# A nanobody against a Brevibacterium LGFP repeat protein

Let us begin with an arginine. It sits on a loop of our target, an LGFP repeat-containing protein from Brevibacterium, and in the starting model it met the nanobody's framework and all three CDR loops. The structures and effects that follow came from computation, so take them as plausible forecasts that no experiment has checked.

The target, possibly one domain of the full protein: MSGIISYSAGTGAWSIYGPIGRAWKADGWERSAARLPTSNQDCGLIRGGCYQKFEGGSMHWTQSTGAHFTQGRIQRAWRTQGYERGRLGYPTSDEYSSGANKRQNYEGGYILWSSKAGARIFYS

The starting nanobody: QVKLQQSGGGLVQPGGSLRLSCAASESISSNDFMGWYRQAPGNQRELVATILPGGRIVYADSVKGRFTISRDNAKNTVYLQMNNLEPGDTAVYYCNLEVLVNDDDTERYWGQGTQVTVSS

A model of the two together, with the target as the first chain:
Amino acid sequence: MSGIISYSAGTGAWSIYGPIGRAWKADGWERSAARLPTSNQDCGLIRGGCYQKFEGGSMHWTQSTGAHFTQGRIQRAWRTQGYERGRLGYPTSDEYSSGANKRQNYEGGYILWSSKAGARIFYS
Amino acid sequence: QVKLQQSGGGLVQPGGSLRLSCAASESISSNDFMGWYRQAPGNQRELVATILPGGRIVYADSVKGRFTISRDNAKNTVYLQMNNLEPGDTAVYYCNLEVLVNDDDTERYWGQGTQVTVSS
Repeated sequence: MSGIISYSAGTGAWSIYGPIGRAWKADGWERSAARLPTSNQDCGLIRGGCYQKFEGGSMHWTQSTGAHFTQGRIQRAWRTQGYERGRLGYPTSDEYSSGANKRQNYEGGYILWSSKAGARIFYS
Repeated sequence: QVKLQQSGGGLVQPGGSLRLSCAASESISSNDFMGWYRQAPGNQRELVATILPGGRIVYADSVKGRFTISRDNAKNTVYLQMNNLEPGDTAVYYCNLEVLVNDDDTERYWGQGTQVTVSS
């Protein structure tokens, strides 16, 4: 498996590889919502998980969940629940529109967000 | 950059106890995560215990009732009290600190690792 090094003067030099790298490339490389990476991958997460930070947010991967990008208000709400360590676990979907809300699914539930209601956490 | 200094660990017989410590070089906030992970050779790293923002504690099922995580904010230190140790607890134990650097970003720091060996 080969990877590449992402470099810019503003973000530094970081490796892109594996399932996270493939997902980032499929989203459009630096033109995606993630933009450029700002860290190397850290694969020391629970249940064999890996994550990598990007200018726009973070990407998390496990073999069972696949790679999914988290950002913005939903990611902030996920942090209040303990990120992957909490009841929600890892993201199982990308963020998507659900009526007037943005929604992202997780192993243990989902998060909804709208400007009117703010973030709301639902456990399964 | 935060540095984590671990201490404790060693060789213990089944049923014994050990206490691990992890001191951070900077103050720990209530909005930070602190926890313990472990990794045995050939295995994936697993969560042992963590204190979440707001103070709620999460334990792995395999250690519930035997291990207790605690913190001393005055010393910027987290502890793992390990009781009734079993051979399956043998692993390198790592402390982890995750700090919020801005609304959308965190930094994770790992300690150097402490070997715990449970054998008769």

Numbering runs sequentially along each chain rather than by an antibody scheme. Our arginine was the target's R85, next to G82, Y83 and E84. The site also included R76 and R79 on a helix, and Y51 and K53 on a strand. Every change was made to the nanobody, on the best design so far, and judged against that design.

## E98R

The first variant, E98R in CDR3, was predicted to diminish binding sharply. E98 had rested against the target's Y83 and formed a salt bridge with R85. With arginine there, the model found no reliable pose, probably because an attraction between opposite charges had become a repulsion. E98 stayed.

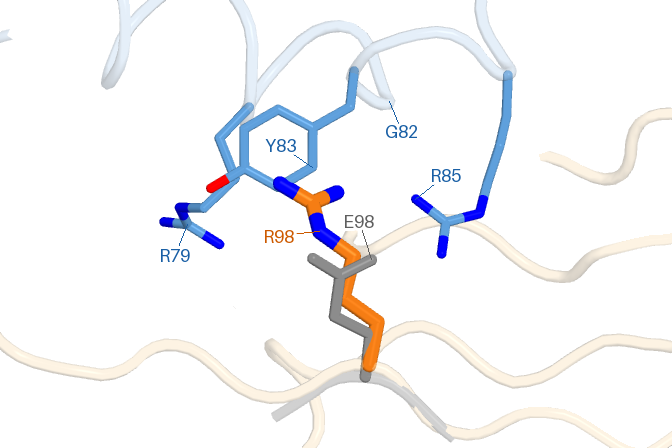
E98R overlaid on the earlier pose near the target's Y83 and R85, with the old side chain gray, the new one orange and target residues blue. In every panel, a dashed line is a polar contact in that particular model; the discussion ignores those that don't recur across predictions.

## N102S and D103E

Together, N102S and D103E in CDR3 were predicted to boost binding. Position 102 had no lasting contact as either residue. D103 had leaned on the target's R76, and E103 added a salt bridge to it. Glutamate's extra reach may have helped, though neither change was tested alone. Both were carried forward.

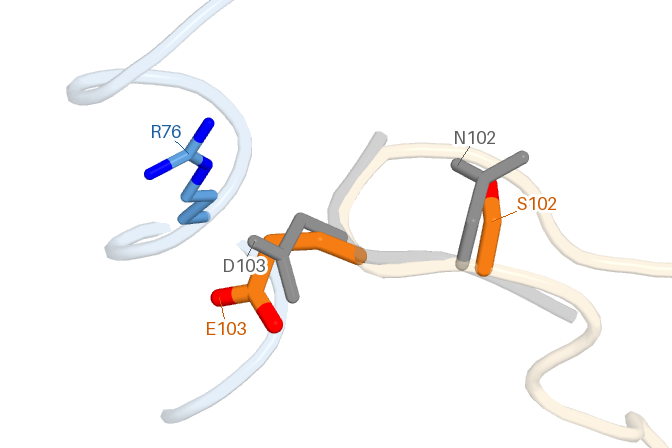
D103E and N102S with the target's R76.

## R108K

Predicted binding diminished with R108K. In CDR3, R108 had lain against the target's L45 and Y51 and paired with E84, despite the like charge of R85 nearby. Lysine still touched Y51 and remained near R85, but lost L45 and the salt bridge. Charge alone seemed insufficient without arginine's longer reach and flat tip, and R108 was retained.

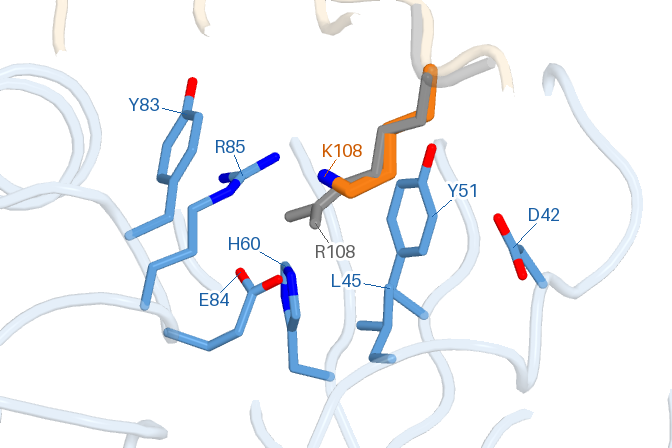
R108K among the target's L45, Y51, E84 and R85.

## N31G and V101I

Pairing N31G in CDR1 with V101I in CDR3 left predicted binding about where it was. The backbone of N31 had hydrogen-bonded to the target's R79, which glycine only grazed. I101 brushed the target's K53, where valine had made no steady contact. The changes might have been neutral or have offset each other, and neither was adopted.

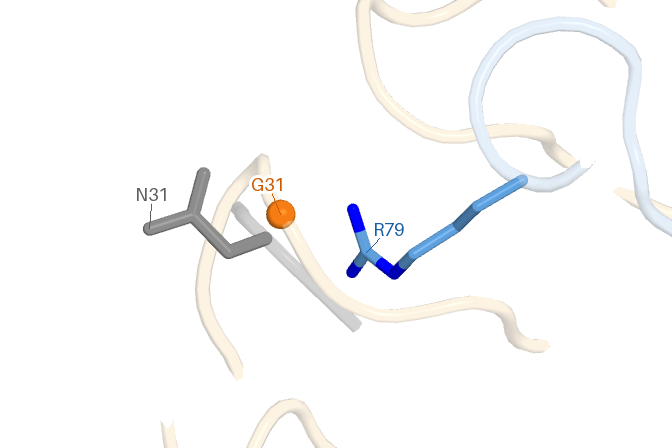
N31G beside the target's R79.

## L100F

L100F, in CDR3, was predicted to boost binding and joined the best design so far. Leucine and phenylalanine both lay against the target's R79, so no new partner explained the gain. An aromatic face can suit arginine better than an aliphatic side chain does, through stacking and cation–π attraction, which may be what happened here.

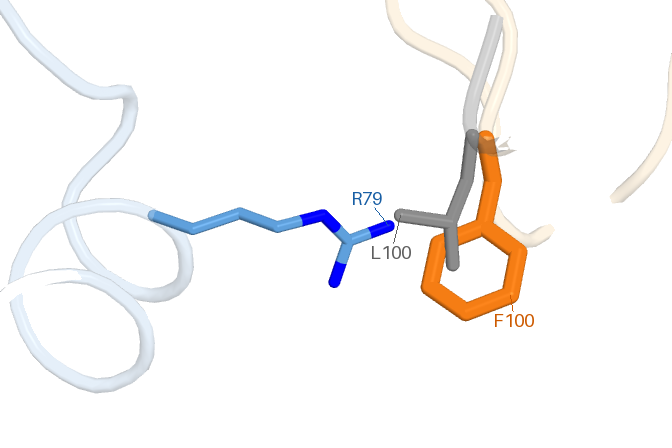
L100F beside the target's R79.

## F33D and R108P

Predicted binding fell steeply with F33D and R108P, and no dependable pose emerged. F33, in CDR1, had nestled among the target's R79, G82, Y83 and R85, a surface aspartate could hardly cover. Proline could not replace R108's contacts with L45, Y51 and E84, and might also have bent CDR3. Either could have been responsible, and both were dropped.

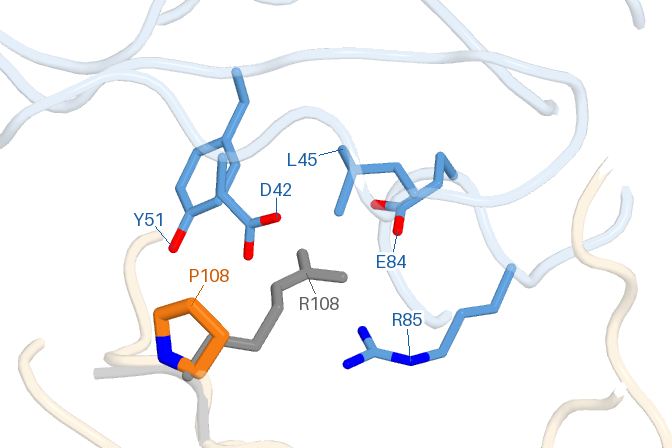
R108P overlaid on the earlier pose, near the target's L45, Y51 and E84.

## N31G

On its own, N31G was predicted to diminish binding greatly, and it was set aside. Yet the backbone hydrogen bond to the target's R79 survived, so the contacts did not explain the loss. Recall that the same change had been tolerated alongside V101I, before L100F arrived. Its effect apparently depended on the surrounding sequence.

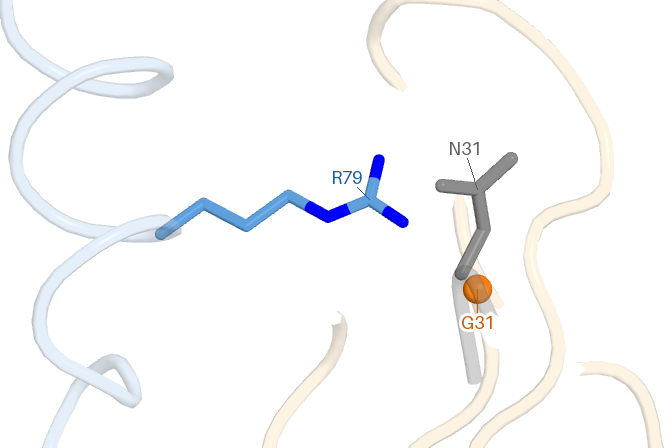
N31G with the target's R79.

## F33N and E103S

Combining F33N with E103S brought a large predicted loss of binding, and the variant had no trustworthy pose. Asparagine removed the ring that had covered the target's G82 and Y83. Serine shortened and neutralized a side chain that by then simply rested on R76. Their separate effects remained unknown, and neither was kept.

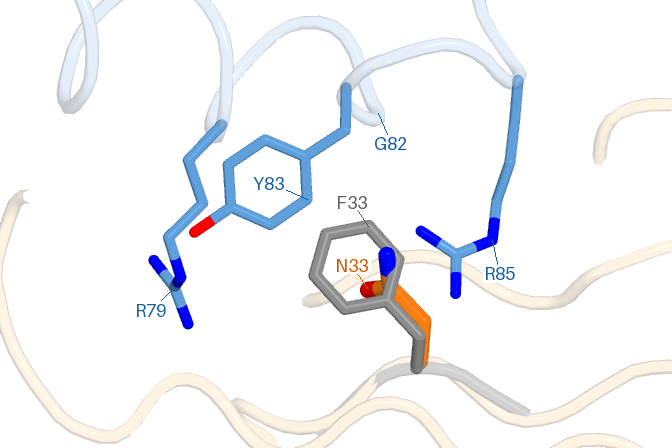
F33N overlaid on the earlier pose, near the target's R79, G82, Y83 and R85.

## D105E

D105E, in CDR3, was predicted to diminish binding severely. Glutamate kept aspartate's salt bridge with the target's K53 and even added packing against it. Elsewhere, the target's R79 lost its hydrogen bond to the N31 backbone and gained one to the E103 backbone. The longer side chain may have shifted the loop, although the local contacts gave no reason for such a loss. D105 remained.

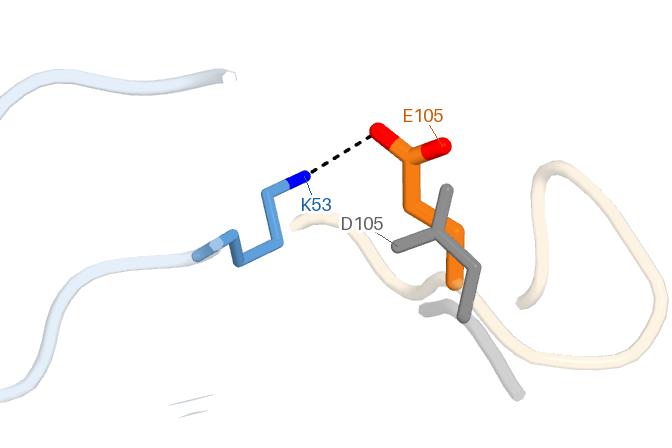
D105E beside the target's K53.

## N31A and D104Y

With N31A and D104Y, predicted binding dropped heavily. A31 no longer held the target's R79. In CDR3, Y104 settled against the target's G72, giving up the salt bridge that D104 had made with R76. Both sites had lost a polar link, so this variant could not apportion the effect. It was discarded.

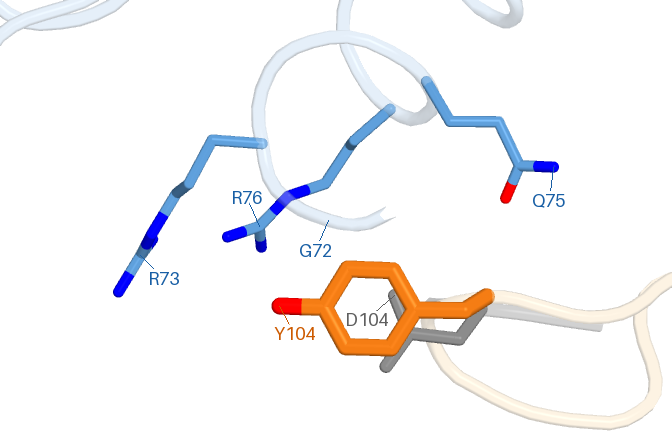
D104Y near the target's G72, Q75 and R76.

## F33W and P53G

The model predicted much weaker binding for F33W with P53G, and could not place the variant with confidence. Tryptophan may have been too bulky for the space F33 filled beside the target's Y83 and R85. Glycine may have loosened CDR2, where the nanobody's P53 had touched the target's R79. The two possibilities could not be separated, and both changes were left behind.

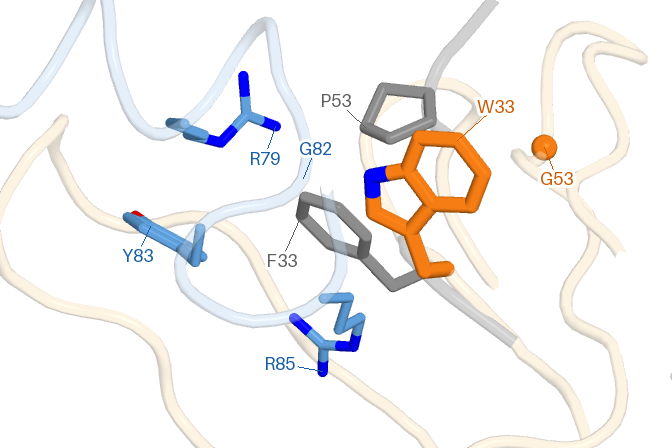
F33W and P53G overlaid on the earlier pose, near the target's R79, G82, Y83 and R85.

## D104Y

D104Y alone was predicted to diminish binding drastically, this time with no credible pose. So N31A had not been needed for a large loss. Tyrosine lacks the negative charge that paired D104 with the target's R76, and its bulk apparently offered no substitute. Aspartate stayed.

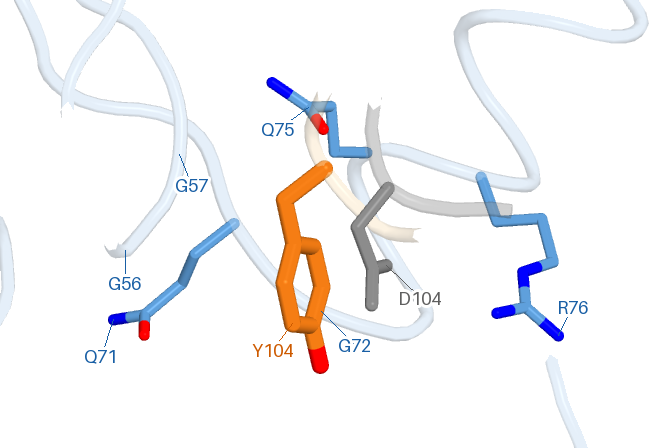
D104Y near the target's Q71, G72 and R76.

## D105L

A steep fall in predicted binding followed D105L, and the pose became uncertain. Leucine could not maintain the salt bridge to the target's K53. Since glutamate had kept that bridge and also fared poorly, the position seemed to need aspartate's short length as well as its charge. D105 was kept.

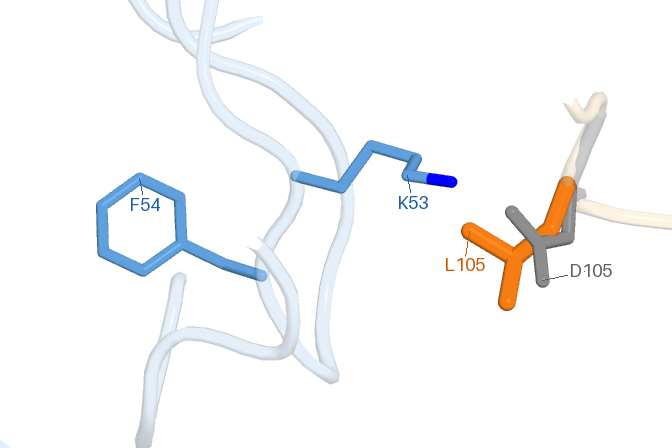
D105L near the target's K53 and F54.

## F33R

F33R was predicted to diminish binding markedly and was not adopted. No convincing pose remained. The change put a positive charge where a ring had lain between the target's R79 and R85, so repulsion was plausible. Taken with the earlier variants at this position, it suggested a close fit for phenylalanine, though only this one tested the position alone.

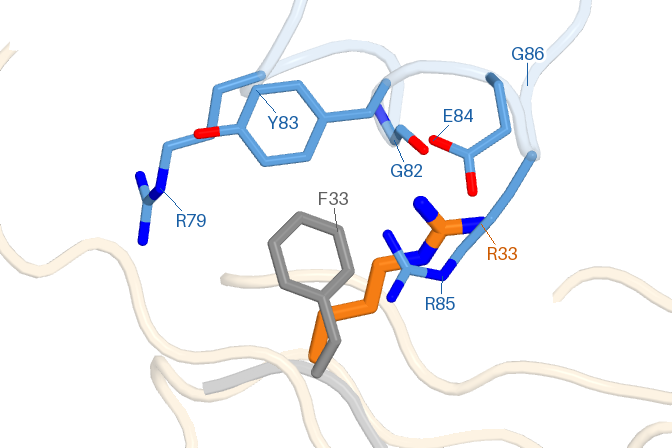
F33R overlaid on the earlier pose, near the target's R79, Y83 and R85.

## L52F

In CDR2, L52F was predicted to boost binding, and it was carried forward. By this stage L52 only skimmed the target's G82, whereas phenylalanine packed against both G82 and R85. Glycine leaves room for a flat ring, and arginine can lie along one, which probably helped. The framework adjusted too: the nanobody's L47 met R85 and its W110 met the target's G44, while its N96 lost a hydrogen bond to R85.

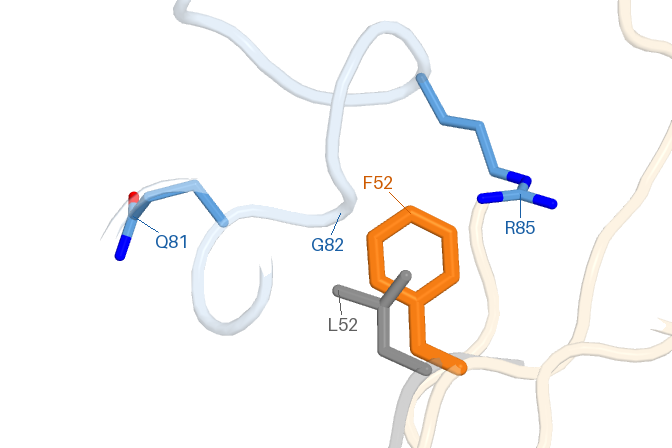
L52F with the target's Q81, G82 and R85.

## R108L

R108L was predicted to diminish binding strongly and gave no reliable pose. Leucine might have suited the target's L45 and Y51, but could not pair with E84. As lysine had also fallen short, the site appeared to favor arginine's combination of shape and charge. R108 stayed.

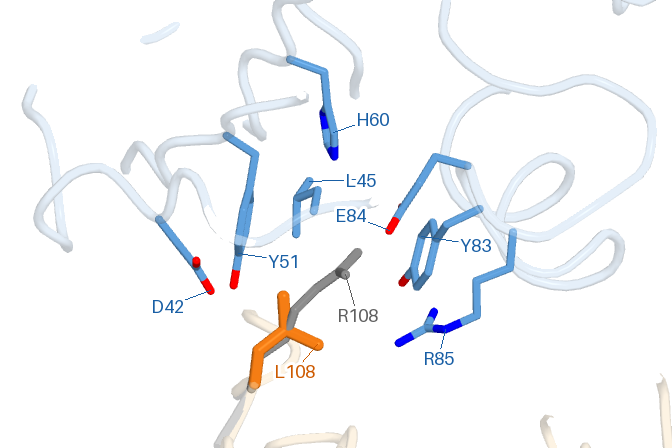
R108L overlaid on the earlier pose, near the target's L45, Y51 and E84.

## P53Y

Binding was predicted to be far weaker with P53Y, which left the pose unresolved and was dropped. The nanobody's P53 had only just reached the target's R79, so lost contact explained little. Proline may instead have held CDR2 in shape, or tyrosine may not have fitted.

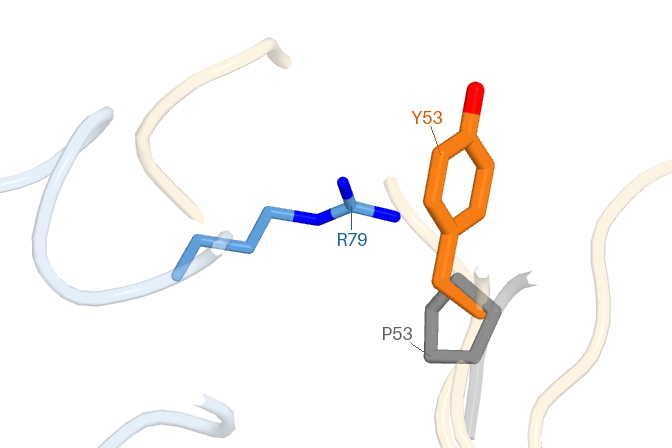
P53Y overlaid on the earlier pose, near the target's R79.

## N31D

N31D was predicted to diminish binding substantially, and it was not kept. One might have expected an acid to suit the target's R79, but aspartate only retained the backbone hydrogen bond. Meanwhile the nanobody's F52 lost its packing on R85, and N96 regained its hydrogen bond there. That hinted at a shifted fit without really explaining the size of the loss.

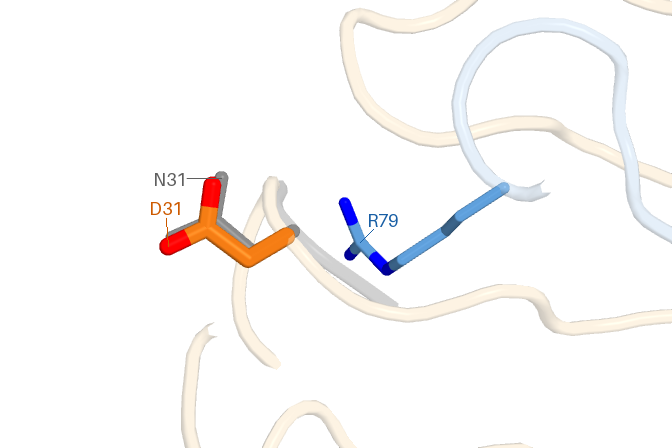
N31D beside the target's R79.

## What this target wants

The best design overall carried L52F, L100F, N102S and D103E. It had a confidently modelled interface and was predicted to bind far better than the start.

Its sequence: QVKLQQSGGGLVQPGGSLRLSCAASESISSNDFMGWYRQAPGNQRELVATIFPGGRIVYADSVKGRFTISRDNAKNTVYLQMNNLEPGDTAVYYCNLEVFVSEDDTERYWGQGTQVTVSS

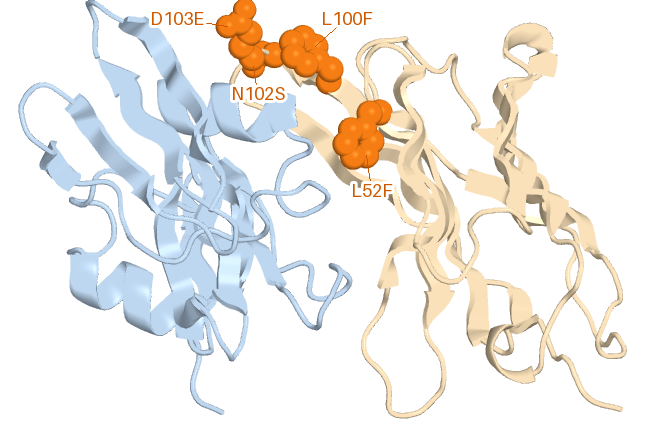
The final complex, with the target pale blue, the nanobody pale orange and side chains that differ from the start as orange spheres.

So let us return to our arginine. The predictions favored meeting the target's R85 with an acid, E98, and with the rings of F33 and F52, supported by a hydrogen bond from framework Y37. At the target's R79 they favored another ring, F100, with the nanobody's N31 and P53 left alone.

The other basic residues called for acids: D104 and perhaps E103 at R76, and D105 at K53, alongside the untested E107. The patch formed by the target's L45, Y51 and E84 preferred arginine at position 108.

The predictions argued against new positive charges facing R79 or R85, and against trading salt bridges for bulk. Even conservative changes such as D105E and R108K lowered predicted binding. Where one change alone brought a gain, a leucine near a target arginine had become phenylalanine, leaving the charged pairs intact.